The target is a VanZ-like domain-containing protein from Katanobacteria.

Target sequence: MKTLSRWAPAIVICLIIFYSSARHGTAISQSYLWNYAANKAAHVFLYFLLCFTFYRGTKNVLSAIVLTVLYAMSDEFHQQFVPTRSGQLTDVLIDAVAAGTAGLILWTFYQDLPKKLKNWLNV

Starting minibinder sequence: SLPELKRKILRLAYERIKKVAEADMAGDEEALVEATADFFELPFESQKAVEEEEAEEAAEEDDDHN

In silico complex, binder last:
Amino acid sequence: MKTLSRWAPAIVICLIIFYSSARHGTAISQSYLWNYAANKAAHVFLYFLLCFTFYRGTKNVLSAIVLTVLYAMSDEFHQQFVPTRSGQLTDVLIDAVAAGTAGLILWTFYQDLPKKLKNWLNV
Amino acid sequence: SLPELKRKILRLAYERIKKVAEADMAGDEEALVEATADFFELPFESQKAVEEEEAEEAAEEDDDHN
């Protein structure tokens, strides 16, 4: 069951992203501007985390980036079937930059990460 | 030095991420594609640059003992 434990965080993040996308951009505040900004920031942060969790599963930075981008593409495809959501291919580019930022950290700054995080990534 | 290289990489990362964010906020798809492509050069070039710097520093240590 070590393989499932390595991938469990990635599965959880994928489910969170899928559920958030299916909930029609859940309102966080009364202001539409604040809801737009908050939902975008949360979305970007989730894809950043997803790349780290894919790294935990694959132990390969490039694989983690590729899987994250593929999931972003599938999420945009899924949004086409949500009545009040409109998938935008430019959102895939933003999610890719979030994944690439995680990849930069893992590739170049891995030794600068907190020891607890490094231990968690190397399960 | 390796710390100086890493600091330069972080500055470049900030600047390229900022350009991506600015293009996205402007709704300029062509600028967004270009900024994204520019950003993705950085992780790959950074990995190569750090490996080269580490090798250069190791060679300098060996020269001290020749």

Every structure and binding change here is a computed prediction, not a measurement.

## Step 1

Mutate the binder's aspartate 24 to tyrosine, threonine 36 to valine and leucine 42 to phenylalanine: is binding tighter, looser or the same?

Looser, the prediction says, so the starting sequence remains the working design. Tyr24, in the first helix, trades a salt bridge with target Lys40 for packing and for hydrogen bonds to target Tyr36 and Asp91. Val36 keeps threonine's contacts, and Phe42 only grazes the target. Binder Ile9 and Pro43 both lose target Leu104, which may outweigh the gains.

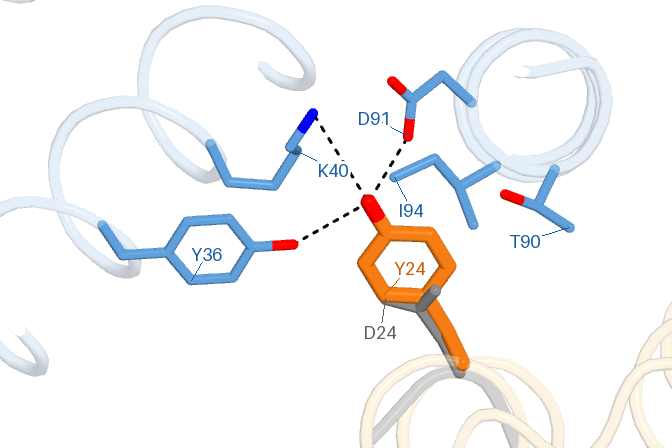
Aspartate 24 to tyrosine, with the old side chain gray, the new one orange, and target Tyr36, Lys40, Thr90, Asp91 and Ile94 blue. The close-ups each come from a single predicted structure, whose polar contacts are dashed; the text follows the consensus of the predictions, so the two can differ.

## Step 2

What verdict would you give phenylalanine 40 to arginine with serine 46 to valine?

Very unfavourable; predicted binding drops sharply, and the binder cannot be placed reliably. Phe40, in the second helix, had covered target Ala96, Val97 and Gly100, a nonpolar patch that probably suits a charge poorly. Ser46 had made little contact.

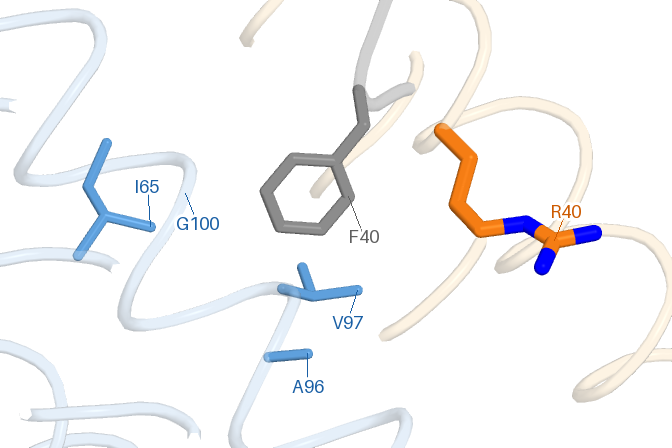
Phenylalanine 40 to arginine, with target Ile65, Ala96, Val97 and Gly100.

## Step 3

What do phenylalanine 39 to tyrosine and glutamine 47 to alanine do to the interaction?

They loosen it in the model. Tyr39 gains a hydrogen bond to target Thr101 but leaves Gly100, while Ala47 still touches target Trp107. Nearby packing is both gained and lost, so the contacts offer no clear cause.

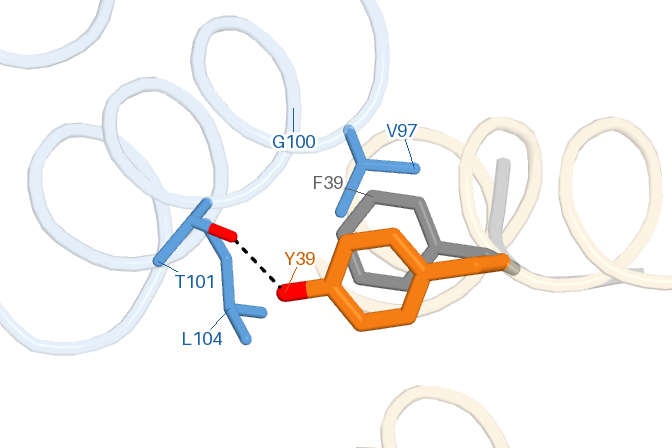
Phenylalanine 39 to tyrosine, with target Val97, Gly100, Thr101 and Leu104.

## Step 4

Is binding tighter, looser or the same with aspartate 24 to tyrosine, glutamine 47 to alanine and glutamate 51 to alanine?

About the same, as predicted, and the mutations are not kept. Tyr24 again gives up the salt bridge, packing against target Lys40, Thr90 and Ile94 and hydrogen bonding to Asp91. The exchange may be roughly even, since Ala47 retains target Trp107 and position 51 has no consistent partner either way.

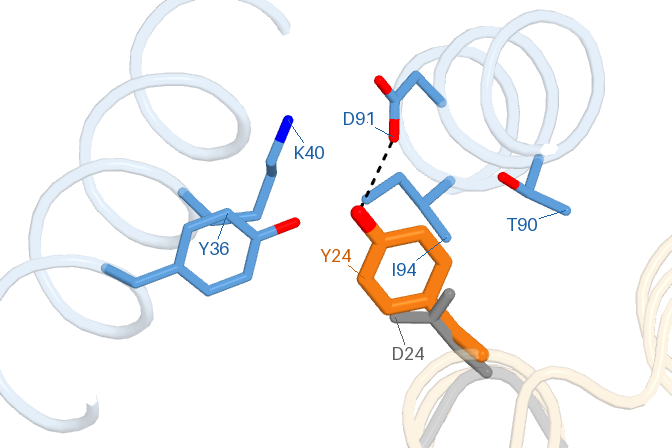
Aspartate 24 to tyrosine, with target Tyr36, Lys40, Thr90, Asp91 and Ile94.

## Step 5

How would you judge lysine 6 to isoleucine, aspartate 24 to serine and phenylalanine 39 to methionine?

Strongly unfavourable; expected binding falls steeply, with no dependable binding arrangement. Neutral side chains cannot reproduce the salt bridges from Lys6 to target Asp112 and from Asp24 to target Lys40. Methionine also removes the ring lying on target Val97, Gly100 and Thr101. Any of these losses could contribute.

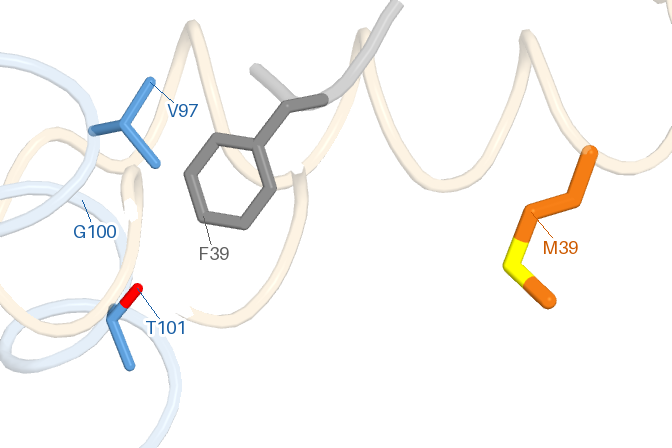
Phenylalanine 39 to methionine, overlaid on the earlier design's pose, with target Val97, Gly100 and Thr101.

## Step 6

What happens to the interaction with isoleucine 9 to leucine, glutamate 29 to arginine and leucine 32 to tyrosine?

It is predicted to loosen. Leu9 loses isoleucine's packing on target Leu104 and Phe109, and Arg29 leaves target Thr90, only brushing Leu89. Tyr32 hydrogen bonds to the target backbone at Thr90 and Ile94, but both it and binder Asp24 stop packing against Ile94. The new bonds apparently do not repay the lost packing.

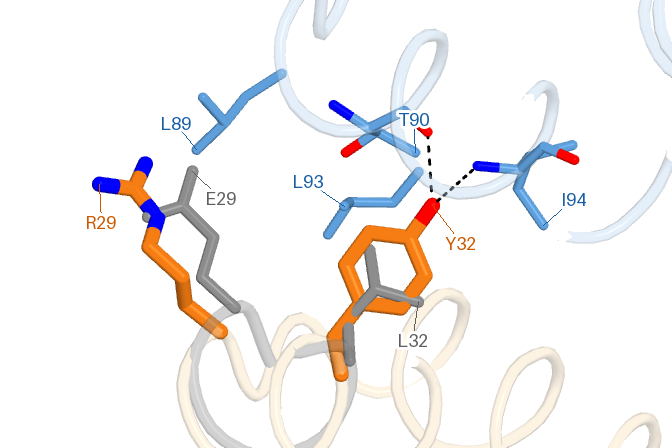
Leucine 32 to tyrosine and glutamate 29 to arginine, with target Leu89, Thr90, Leu93 and Ile94.

## Step 7

Do isoleucine 9 to histidine and leucine 32 to tyrosine make binding tighter, looser or the same?

Looser, by the model's estimate. Tyr32 repeats its trade of packing for backbone hydrogen bonds, and the more polar His9 holds no lasting contact. The arginine of step 6 is thus not needed for a decline, but positions 9 and 32 again change together, so neither can be singled out.

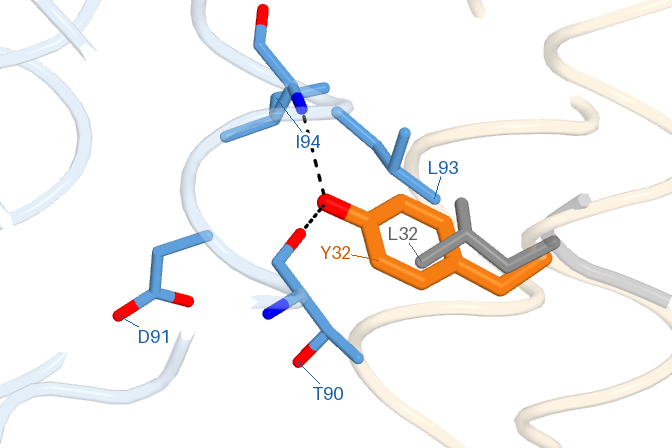
Leucine 32 to tyrosine, with target Thr90, Asp91, Leu93 and Ile94.

## Step 8

What is your verdict on lysine 6 to tryptophan, leucine 10 to methionine and serine 46 to histidine?

Very unfavourable; computed binding plunges, and the binder's position becomes uncertain. Lys6 and Leu10, one helical turn apart, had both rested on target Phe109. Tryptophan cannot replace lysine's charge pairing with target Asp112, a plausible cause, though the other mutations may share in the loss.

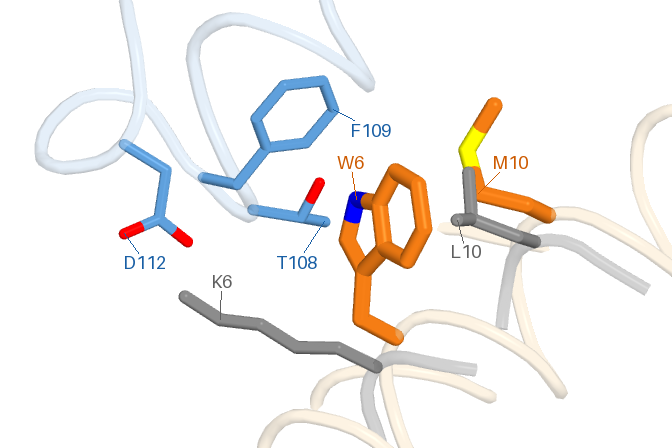
Lysine 6 to tryptophan and leucine 10 to methionine, with target Thr108, Phe109 and Asp112.

## Step 9

How do lysine 6 to methionine, glutamate 29 to aspartate and phenylalanine 44 to histidine affect the interaction?

They loosen it greatly in the prediction, leaving no trustworthy pose. Methionine resembles lysine's hydrocarbon stem but lacks its charge. Aspartate has less reach toward target Thr90, and histidine is more polar than the Phe44 that lay against target Leu62 and Trp107. Each could weaken a separate part of the interface.

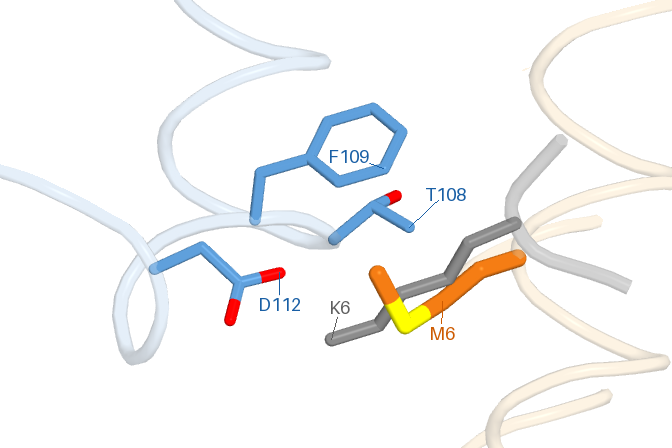
Lysine 6 to methionine, with target Thr108, Phe109 and Asp112.

## Step 10

Mutate proline 43 to isoleucine, glutamine 47 to alanine and valine 50 to histidine: tighter, looser or the same?

Tighter, the model predicts, and this becomes the working design. Ile43 keeps proline's partners, target Leu104 and Trp107, and Ala47 stays on Trp107. His50 gives up valine's packing on target Thr108, and binder Phe40 loses target Val97, so the contacts do not explain the gain. Replacing proline restores a backbone NH and may steady the second helix, though that mutation is never tested alone.

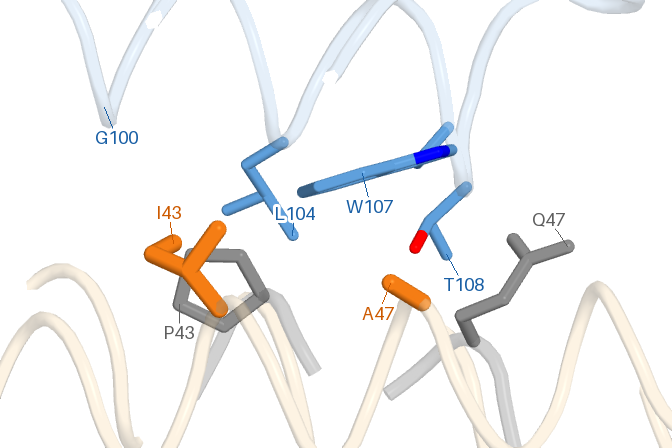
Proline 43 to isoleucine and glutamine 47 to alanine, with target Gly100, Leu104, Trp107 and Thr108.

## Step 11

What verdict would you give isoleucine 17 to phenylalanine, leucine 32 to isoleucine and phenylalanine 39 to tyrosine?

Unfavourable; predicted binding goes down from the new working design. Phe17 reaches target Val97, Ile32 keeps leucine's partners, and Tyr39 again hydrogen bonds to target Thr101. However, binder Asp24 now sits near target Asp91, and repulsion between these negative charges may offset the gains.

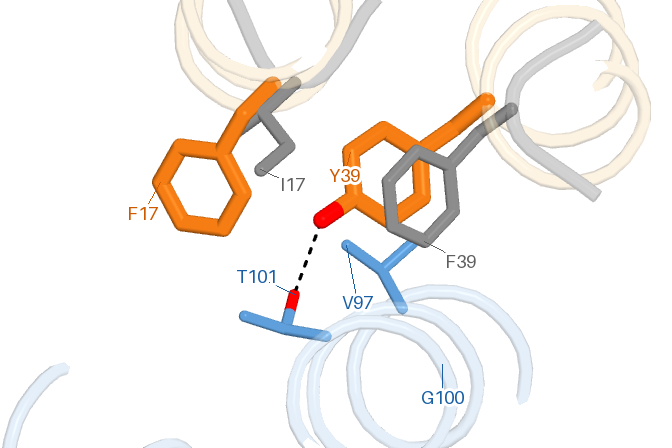
Phenylalanine 39 to tyrosine and isoleucine 17 to phenylalanine, with target Val97, Gly100 and Thr101.

## Step 12

What do lysine 6 to phenylalanine and phenylalanine 44 to leucine do to the interaction?

They loosen the modelled interaction severely. Phe6 packs against target Thr108 and Phe109 but forfeits the salt bridge to Asp112. The smaller Leu44 loses target Leu62 and Trp107. Extra packing at position 6 seems unable to compensate for the missing charge and ring.

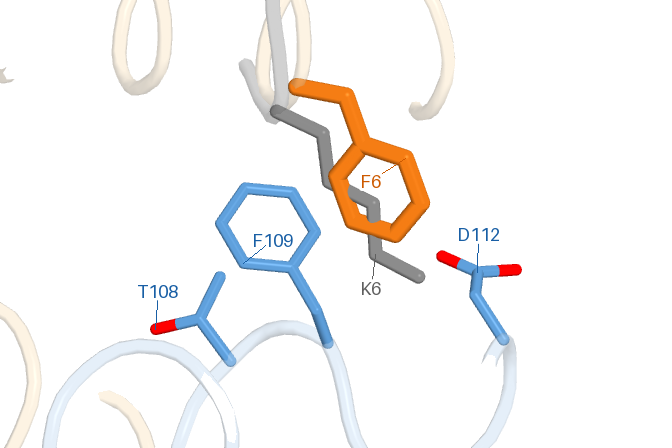
Lysine 6 to phenylalanine, with target Thr108, Phe109 and Asp112.

## Step 13

Is binding tighter, looser or the same with glutamate 29 to aspartate and phenylalanine 40 to valine?

Far looser, according to the prediction. Asp29 scarcely reaches target Thr90, and Val40 loses target Ala96 and Gly100. Binder Thr36 and Phe44 also slip from target Val97 and Trp107, respectively, suggesting that the large ring helps seat the second helix.

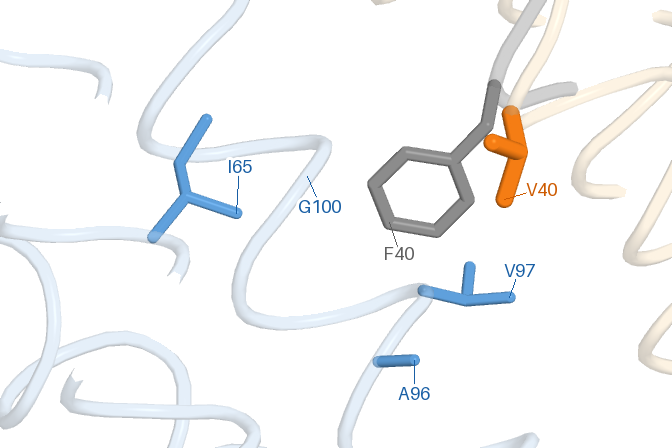
Phenylalanine 40 to valine, with target Ile65, Ala96, Val97 and Gly100.

## Step 14

How would you judge aspartate 24 to isoleucine, glutamate 29 to aspartate and threonine 36 to tyrosine?

Strongly unfavourable; expected binding falls sharply, and no convincing placement emerges. Isoleucine can neither pair with target Lys40 nor hydrogen bond as tyrosine does. Position 29 is shortened again, and tyrosine may be too bulky where binder Thr36 met target Val97. These effects cannot be separated.

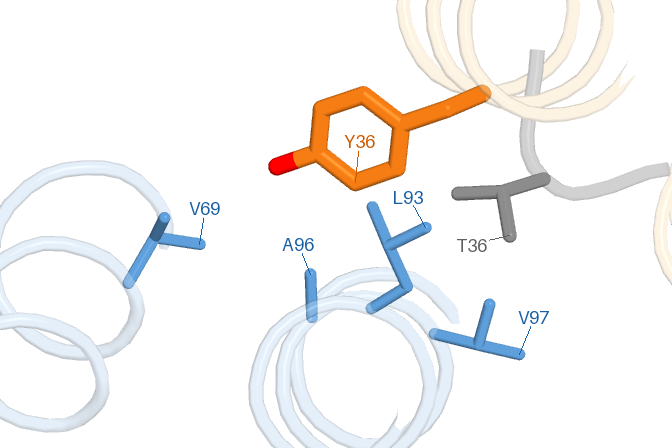
Threonine 36 to tyrosine, with target Val69, Leu93, Ala96 and Val97.

## Step 15

What happens to the interaction with alanine 13 to isoleucine and phenylalanine 40 to alanine?

It loosens greatly in the model. Ile13 adds packing on target Leu104, and several other contacts form, but Ala40 falls away from the target. Binder Thr36 and Phe44 lose the same partners as in step 13. Since the target's Ala96 and Gly100 are so small, the binder probably has to supply the bulk here.

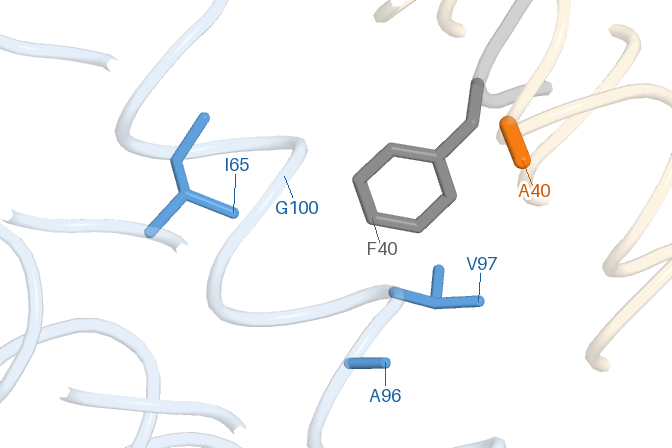
Phenylalanine 40 to alanine, with target Ile65, Ala96, Val97 and Gly100.

## Step 16

Do aspartate 24 to tyrosine and phenylalanine 39 to tyrosine make binding tighter, looser or the same?

Tighter, as computed, and both are kept. Tyr24 replaces the salt bridge with hydrogen bonds to target Tyr36 and Asp91, while packing against Lys40, Thr90 and Ile94. Tyr39 leaves target Gly100 but hydrogen bonds to Thr101. Each appeared earlier in variants that did not improve, so context seems to matter. One possibility is that removing Asp24 avoids the repulsion that accompanied Tyr39 in step 11.

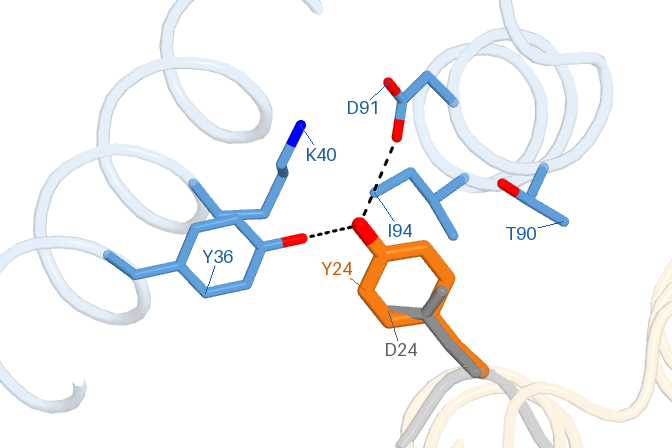
Aspartate 24 to tyrosine, with target Tyr36, Lys40, Thr90, Asp91 and Ile94.

## What the predictions favor

The best design combines steps 10 and 16. It is predicted to bind far better than the start, with a confidently modelled interface.

Final sequence: SLPELKRKILRLAYERIKKVAEAYMAGDEEALVEATADYFELIFESAKAHEEEEAEEAAEEDDDHN

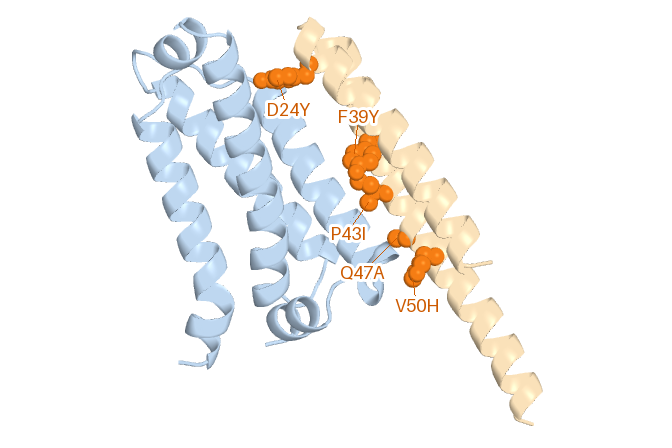
The final complex, with the target pale blue, the binder pale orange and side chains that differ from the start as orange spheres.

The predictions favor a nonpolar binder face along the target's helical surface. Phe40 covers target Ala96 and Gly100, Ile43 meets Gly100, Leu104 and Trp107, and Phe44 and Ala47 also rest on Trp107. Binder Val20, Leu32 and Thr36 extend the packing across target Leu93 and Val97.

Polar groups with matching partners complete the interface. Lys6 pairs with target Asp112, while joining Ile9 and Leu10 on target Phe109. Glu29 reaches target Leu89 and Thr90. Together, tyrosines at binder positions 24 and 39 provide both packing and hydrogen bonds, the first to target Tyr36 and Asp91, the second to Thr101. In the final model, binder His50 also bonds to the backbone of target Thr108.

Mutations never came singly, so the cautions are inferences. The predictions favor keeping the positive charge at binder position 6, isoleucine at 9, glutamate at 29, leucine at 32 and phenylalanine at both 40 and 44. Above all, avoid neutralizing Lys6 or shrinking either of those rings, since the contacts gained elsewhere never made up for such changes.